The target was UbiT, an accessory factor in bacterial ubiquinone biosynthesis. Its site was mostly helical, with a short strand and adjoining loops, and offered a hydrophobic patch beside a broad acidic surface. All the structures and binding effects described here were computed, and none was measured.

Target sequence: MLWKLSVINQIRSKLVENAASVLKTPAKLVPVSIQQKMLLEGLKQVFHEALEDGDFEFLEDKWLKVSILDLELEWFISYQDAKLVVSNKTENDDVSFSGQLNDLILIAGRKEDPDTLFFQRRLKIEGDTELGLEVKNLMDSVDLDSLPKPLNQALMTLANFVQQGLQKPEVKETMNAY

The starting design, a 67-residue minibinder: LRERLRNLGSPEFDYHYFYLYFEQKEEIERELEKEGKNGKLNPKEIRRIKRRVWRRMRRRRRRRRRR

This is the structural model for those sequences.
Amino acid sequence: MLWKLSVINQIRSKLVENAASVLKTPAKLVPVSIQQKMLLEGLKQVFHEALEDGDFEFLEDKWLKVSILDLELEWFISYQDAKLVVSNKTENDDVSFSGQLNDLILIAGRKEDPDTLFFQRRLKIEGDTELGLEVKNLMDSVDLDSLPKPLNQALMTLANFVQQGLQKPEVKETMNAY
Amino acid sequence: LRERLRNLGSPEFDYHYFYLYFEQKEEIERELEKEGKNGKLNPKEIRRIKRRVWRRMRRRRRRRRRR
């Protein structure tokens, strides 16, 4: 029985380690307009309190680029006329955040702190330093318990799955059967 | 000097970001310590205090840029 659990853990680690390679082609087949709508709706739900509180004003007429490097996908986010705007093109971005798929999922699920990943060079922040800090503060402002339960549960499940898949068994706990 | 500091992964970006980050962190820690003297703060209170500090520091930076 413990061998089956070890095999399942190894399979999960392989899936997580190769997630971007597997998802890259299907993700690029999704029409751009659908990507934009999904991202926009997700942002509205995650940041609903911040939107109501006016915490996006710093992004007014500014462009934030968000890149998932291993999926080779990127989007540009702005705040215009009191509304979030998502685009796949802009002339310039004022600040950018980029990283690997799994690291971004860990940030979203509160399994990793953006500052920690920035120190480790796993999260790349470029452009206007003040805007960079404002975006980081905005991400910290999210109260996961205030999200719709299905969204919260999906996010936590995904982040836990990734976290468990990235944990390496450094000491063989399979020996507990001894 | 209005030279662009938008260098990809440049030491100047890192230094400036960390300066702002630690300045903010210290202000937050002072506010949390002051508010926590009356009891332990729950996560919701901590977030409220952090947001108040963030807004204060944003206004301070905007006033400095106008000069």

The binder's first helix laid F13, Y17 and F18 over a patch that included the target's F118, F119, I125 and L133. Its second helix set W54 against the target's N137, D140 and S141, and presented a row of arginines to nearby carboxylates.

The call for the first variant, F13T, was that predicted binding went down. The phenyl ring had rested against the target's F118, I125, E126, G127 and T129, whereas threonine only grazed the last two, probably being too short to span that surface. The starting design remained the running best.

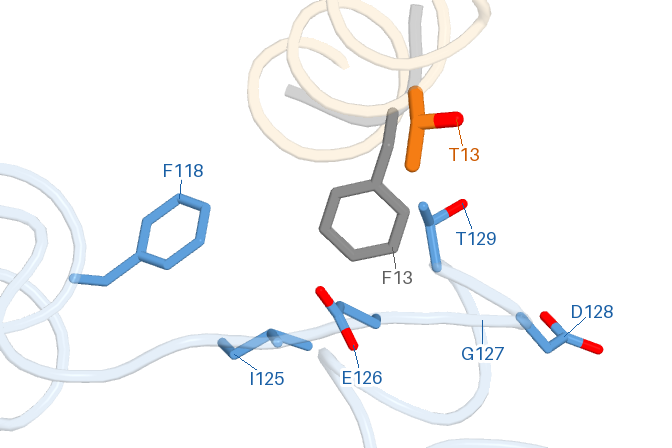
F13T beside target F118 and I125 through T129, with the old side chain gray, the new one orange and target residues blue. Each close-up shows one of several predicted models, with close polar atoms joined by dashes; only those that persist from model to model count as bonds in the text.

Introduced into the first helix, Q24E improved the predicted affinity. Like glutamine, glutamate lay against the target's L133 and hydrogen bonded to N137, so the local contacts did not explain the gain. Elsewhere, binder Y21 reached target K136, and binder R47 traded its salt bridge with D143 for one with E49 plus a hydrogen bond to the S141 backbone. Binder R61 lost its bridge to E134. Q24E was carried forward.

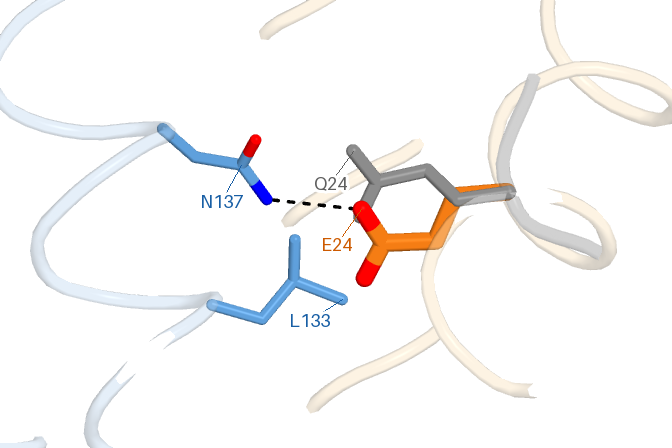
Q24E with target L133 and N137.

With F13I and R65K, the binder was predicted to rank far below the running best. Isoleucine gave up the ring's packing and only brushed target R121, while lysine, late in the second helix, lost the salt bridge to target E130. The binder's D14, H16 and L20 lost contacts too, suggesting a loosened first helix, though neither substitution could be blamed alone.

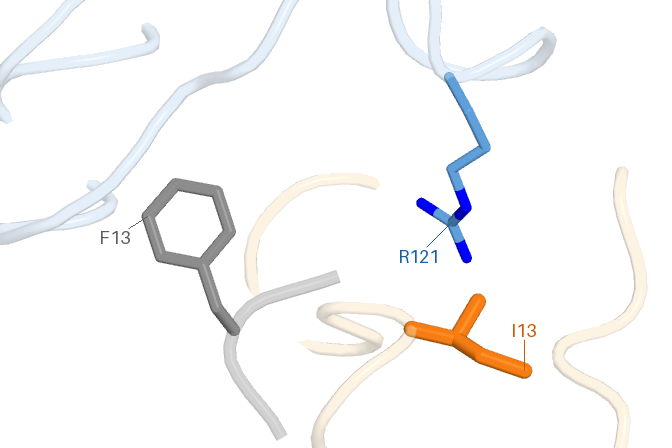
F13I near target R121, with the old binder laid onto the new pose.

Modelling of E24L against the target placed it far below the running best. Leucine might seem a natural partner for target L133, but it lost that contact and could not hydrogen bond to N137. Binder H16 and Y21 also lost hydrogen bonds, although W54 gained one to target E134. Position 24 appeared to need a polar tip.

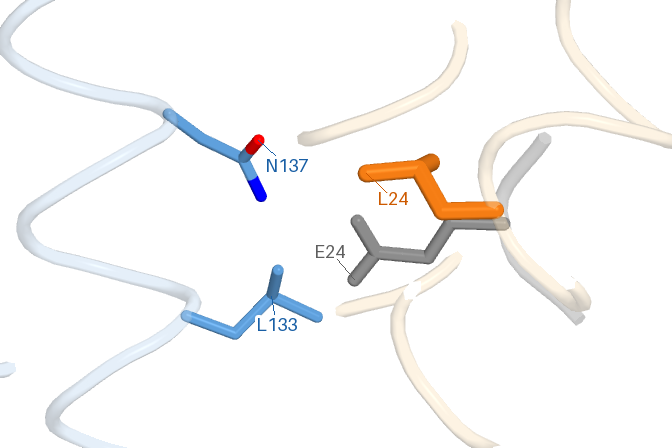
E24L with target L133 and N137.

For H16Y with Y17L, the prediction was that binding fell sharply. Y16 still lay on target T129 but hydrogen bonded to E130 instead. L17 kept the target's F118 and T129 while losing I125, G132 and L133, and the binder's F13 came away from I125 through G127. New salt bridges on the second helix apparently could not compensate for the thinner packing.

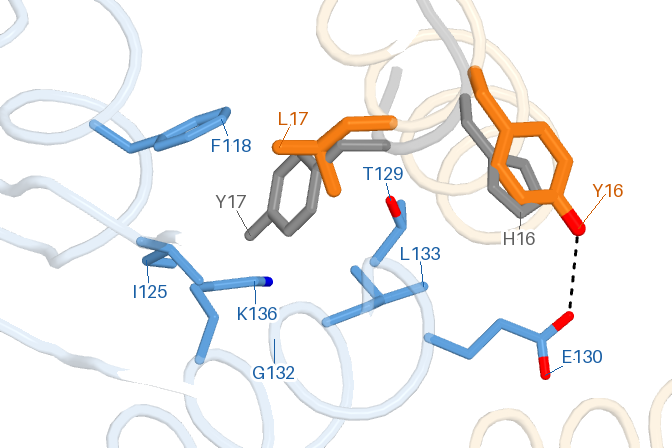
H16Y and Y17L among target F118, I125, T129, E130, G132, L133 and K136.

Introduced together, F13L and E24Y severely compromised the expected affinity. No reliable pose emerged, so the new contacts could not be read. The pair removed both the ring on target F118 and the carboxylate at target N137, and either loss could have mattered.

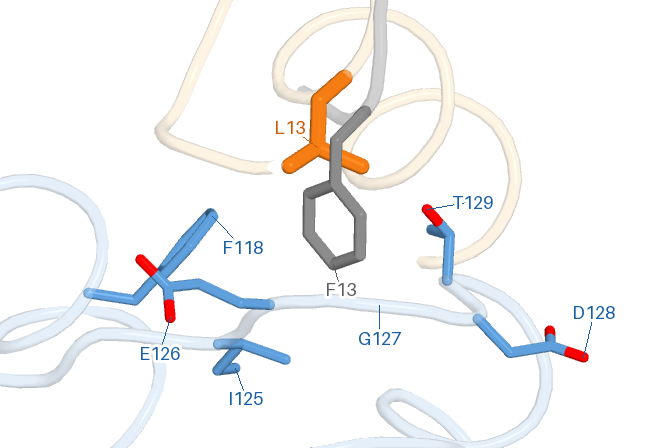
F13L beside target F118 and I125 through T129.

With W54Y and R58F in the second helix, the binder likely ranked far below the running best. Tryptophan had supplied broad packing and a hydrogen bond to target N137, and arginine a salt bridge to target E134. The variant could not be placed with confidence, but phenylalanine would be a poor partner for a carboxylate, and tyrosine covers less surface than tryptophan.

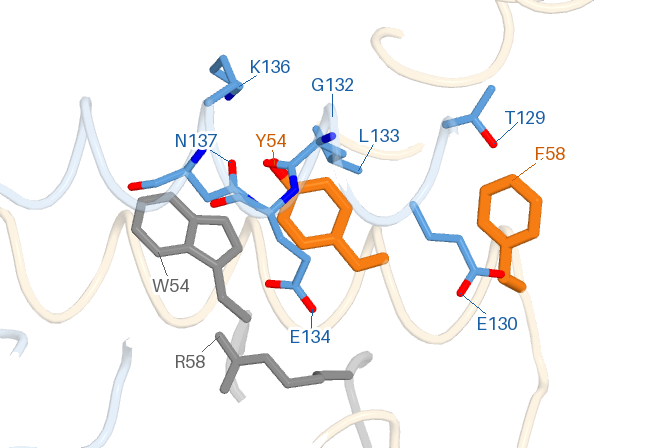
W54Y and R58F laid onto the earlier design's pose, near target residues including E130, L133, E134 and N137.

Computation placed the combination of F13K and R47N far below the running best. Its binding mode was uncertain. Plausibly, lysine brought a charge to the hydrophobic patch, while asparagine lacked the reach and charge with which R47 had engaged target E49.

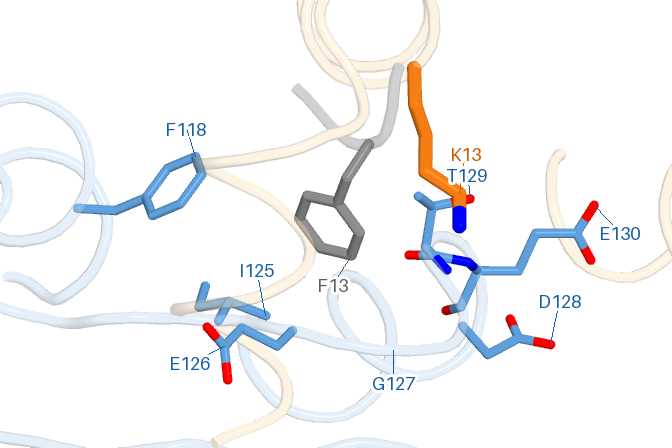
F13K laid onto the earlier design's pose, beside target F118 and I125 through E130.

The call for Y17Q with R47Q was a drop in predicted binding. Q17 retained the target's F118 and T129 and hydrogen bonded to the I125 backbone, but lost G132 and L133. Q47 gave up the bridge to target E49 and bonded to the D140 backbone. The pose shifted, giving binder Y21 new contacts while F13 left the target's strand, so the new hydrogen bonds seemed an inadequate exchange.

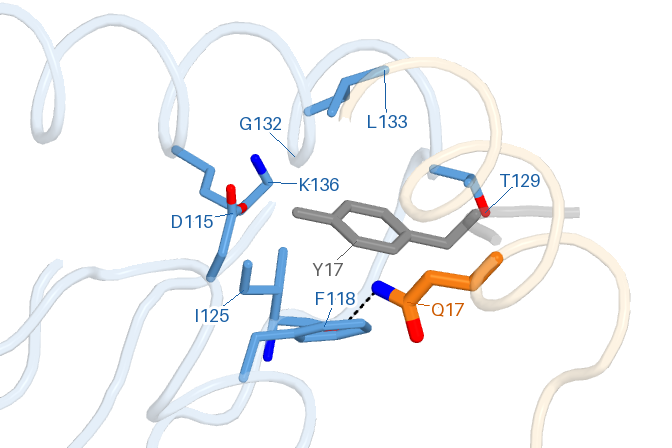
Y17Q among target D115, F118, I125, T129, G132, L133 and K136.

Introduced alone, R55Y greatly weakened the computed affinity. This second-helix arginine had formed salt bridges with both D53 and D55 of the target. There was no trustworthy pose for the variant, but the simplest inference was that a neutral ring could not replace a cation beside two carboxylates.

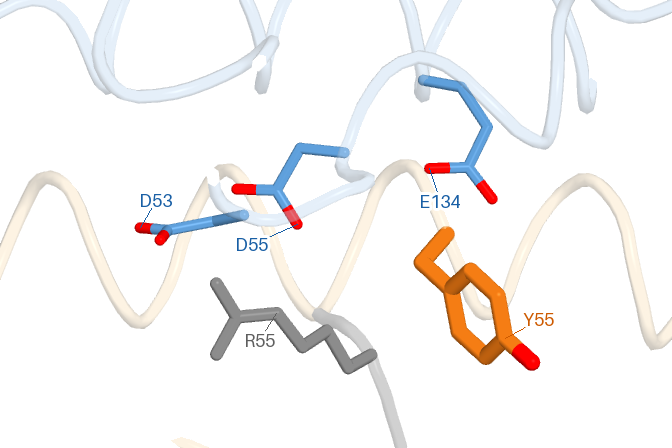
R55Y laid onto the earlier design's pose, near target D53, D55 and E134.

With F18L and R55A, the binder was expected to rank far below the running best. Binder F18 had lain against the target's F118 and F119, and alanine could not make the two salt bridges of R55. The complex was left unresolved. Since replacing R55 had already been costly by itself, this said little about leucine at position 18.

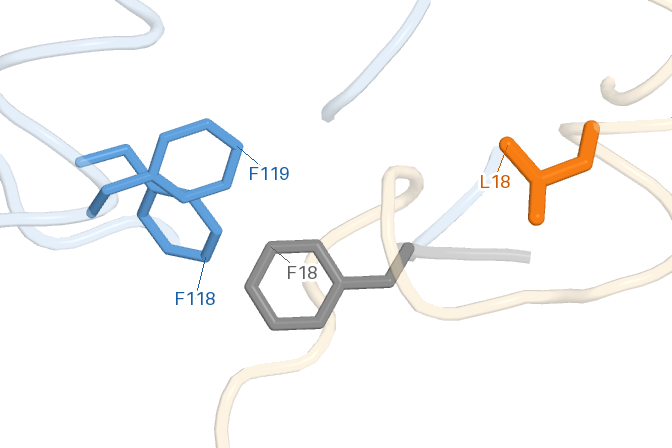
F18L laid onto the earlier design's pose, beside target F118 and F119.

Modelling of K25Q put it about level with the running best. Neither lysine nor glutamine at this first-helix position held a persistent contact with the target, which probably explained the indifference. The substitution was not kept.

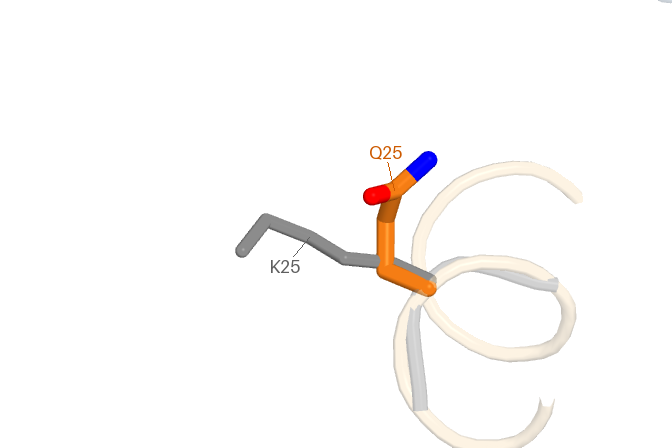
K25Q, with no target residue close enough to be drawn.

For F18W with K44E, predicted binding was down steeply. No dependable pose was found. On the second helix, K44 had paired with target D143, so glutamate would have turned attraction into repulsion. The larger indole might also have crowded target F118 and F119, but the two effects could not be separated.

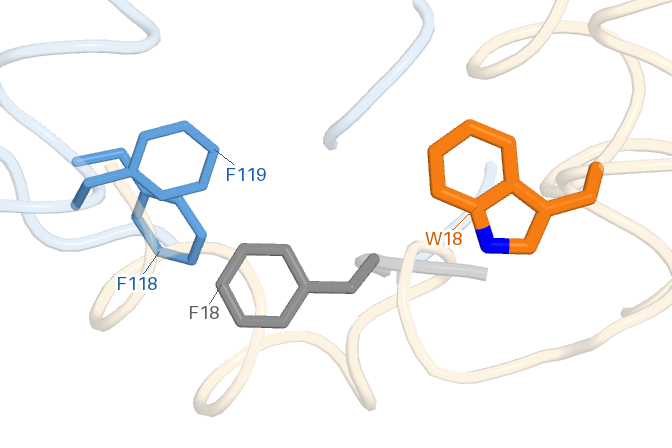
F18W laid onto the earlier design's pose, beside target F118 and F119.

Introduced as a pair, N7G and Y21W gave an improved predicted affinity. Position 7, in a loop, made no lasting target contact before or after. In the first helix, W21 preserved tyrosine's hydrogen bond to target D115 and its packing against D115, F119 and L133, but lost K136, while binder F18 left target F118. An indole offers a broader face and still donates a hydrogen bond, which may have suited this spot, but the contacts did not explain the gain or assign it to either substitution. Both were carried forward.

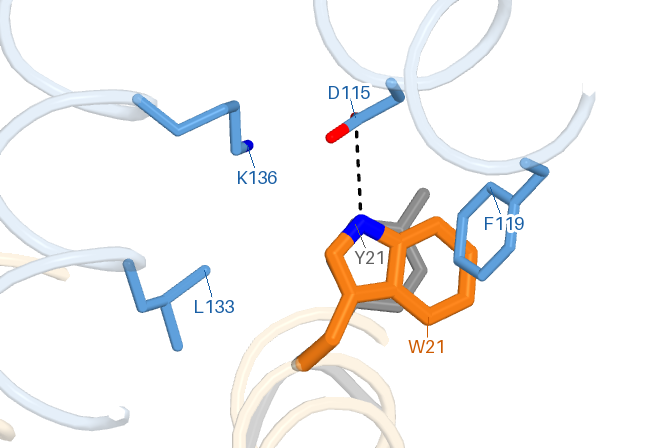
Y21W with target D115, F119, L133 and K136.

With E29K, the binder likely ranked alongside the running best. This first-helix position had no stable hold on the target with either charge. Nearby, binder K25 gained a salt bridge to target D115 but also approached the like-charged K136, and the effects may have cancelled. E29K was not kept.

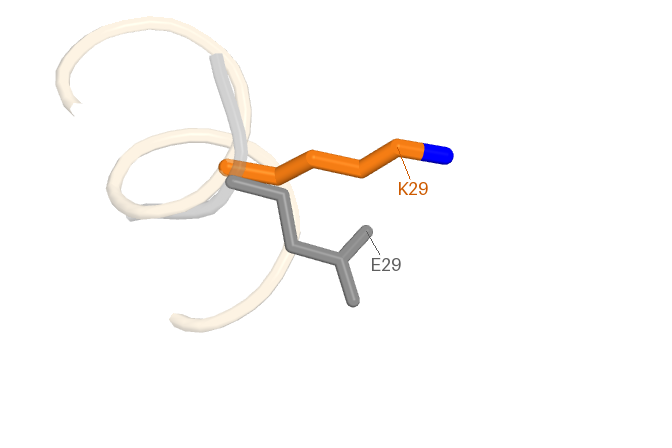
E29K, with no target residue near enough to be shown.

Computation placed L5Y with Y17F far below the running best. Binder L5, in a loop, had made no consistent contact, whereas Y17 had nestled among the target's F118, I125, G132 and L133. The variant had no credible pose, and the deleted hydroxyl had shown no hydrogen bond to the target, so the contacts left this result unexplained.

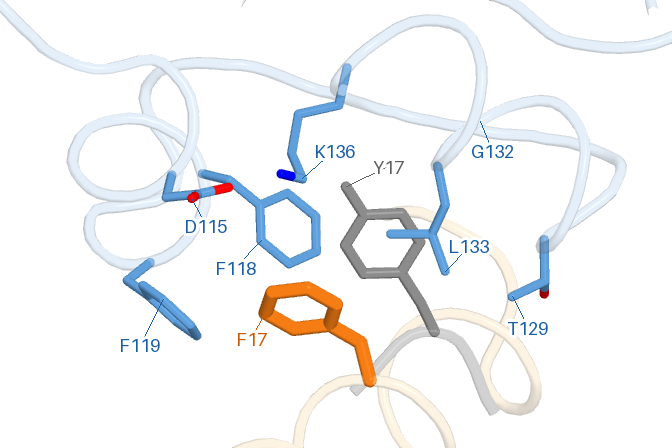
Y17F among target D115, F118, F119, T129, G132, L133 and K136.

The best design overall carried N7G, Y21W and Q24E, and was predicted to bind better than the start, with a confidently modelled interface.

Its sequence: LRERLRGLGSPEFDYHYFYLWFEEKEEIERELEKEGKNGKLNPKEIRRIKRRVWRRMRRRRRRRRRR

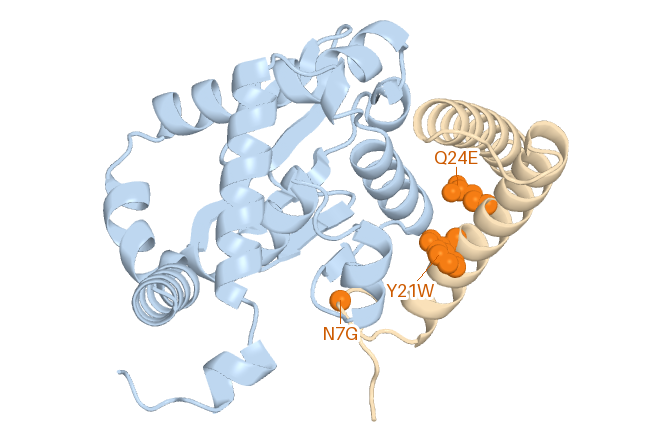
The whole final complex, with the target pale blue, the binder pale orange and the side chains that differ from the start as orange spheres.

On the binder's first helix, the predictions favored aromatic side chains over the target's hydrophobic patch: F13 and Y17 against F118 and I125, F18 against F119, and at position 21 a ring able to hydrogen bond to D115. The evidence was most direct for F13, since the others were changed only in pairs. At position 24 they favored a polar partner for target N137, with glutamate ahead of glutamine and far ahead of leucine.

On the second helix, they favored keeping W54 against target N137, surrounded by positive charge. The clearest case was R55, facing target D53 and D55, with binder K44, R47, R51, R58 and R65 supplying further salt bridges. Binder positions 25 and 29 tolerated the substitutions tried but offered no predicted gain. The changes to avoid, by these predictions, were shrinking the aromatic side chains, making position 24 hydrophobic, and neutralizing or reversing the charges that faced the target's acidic surface.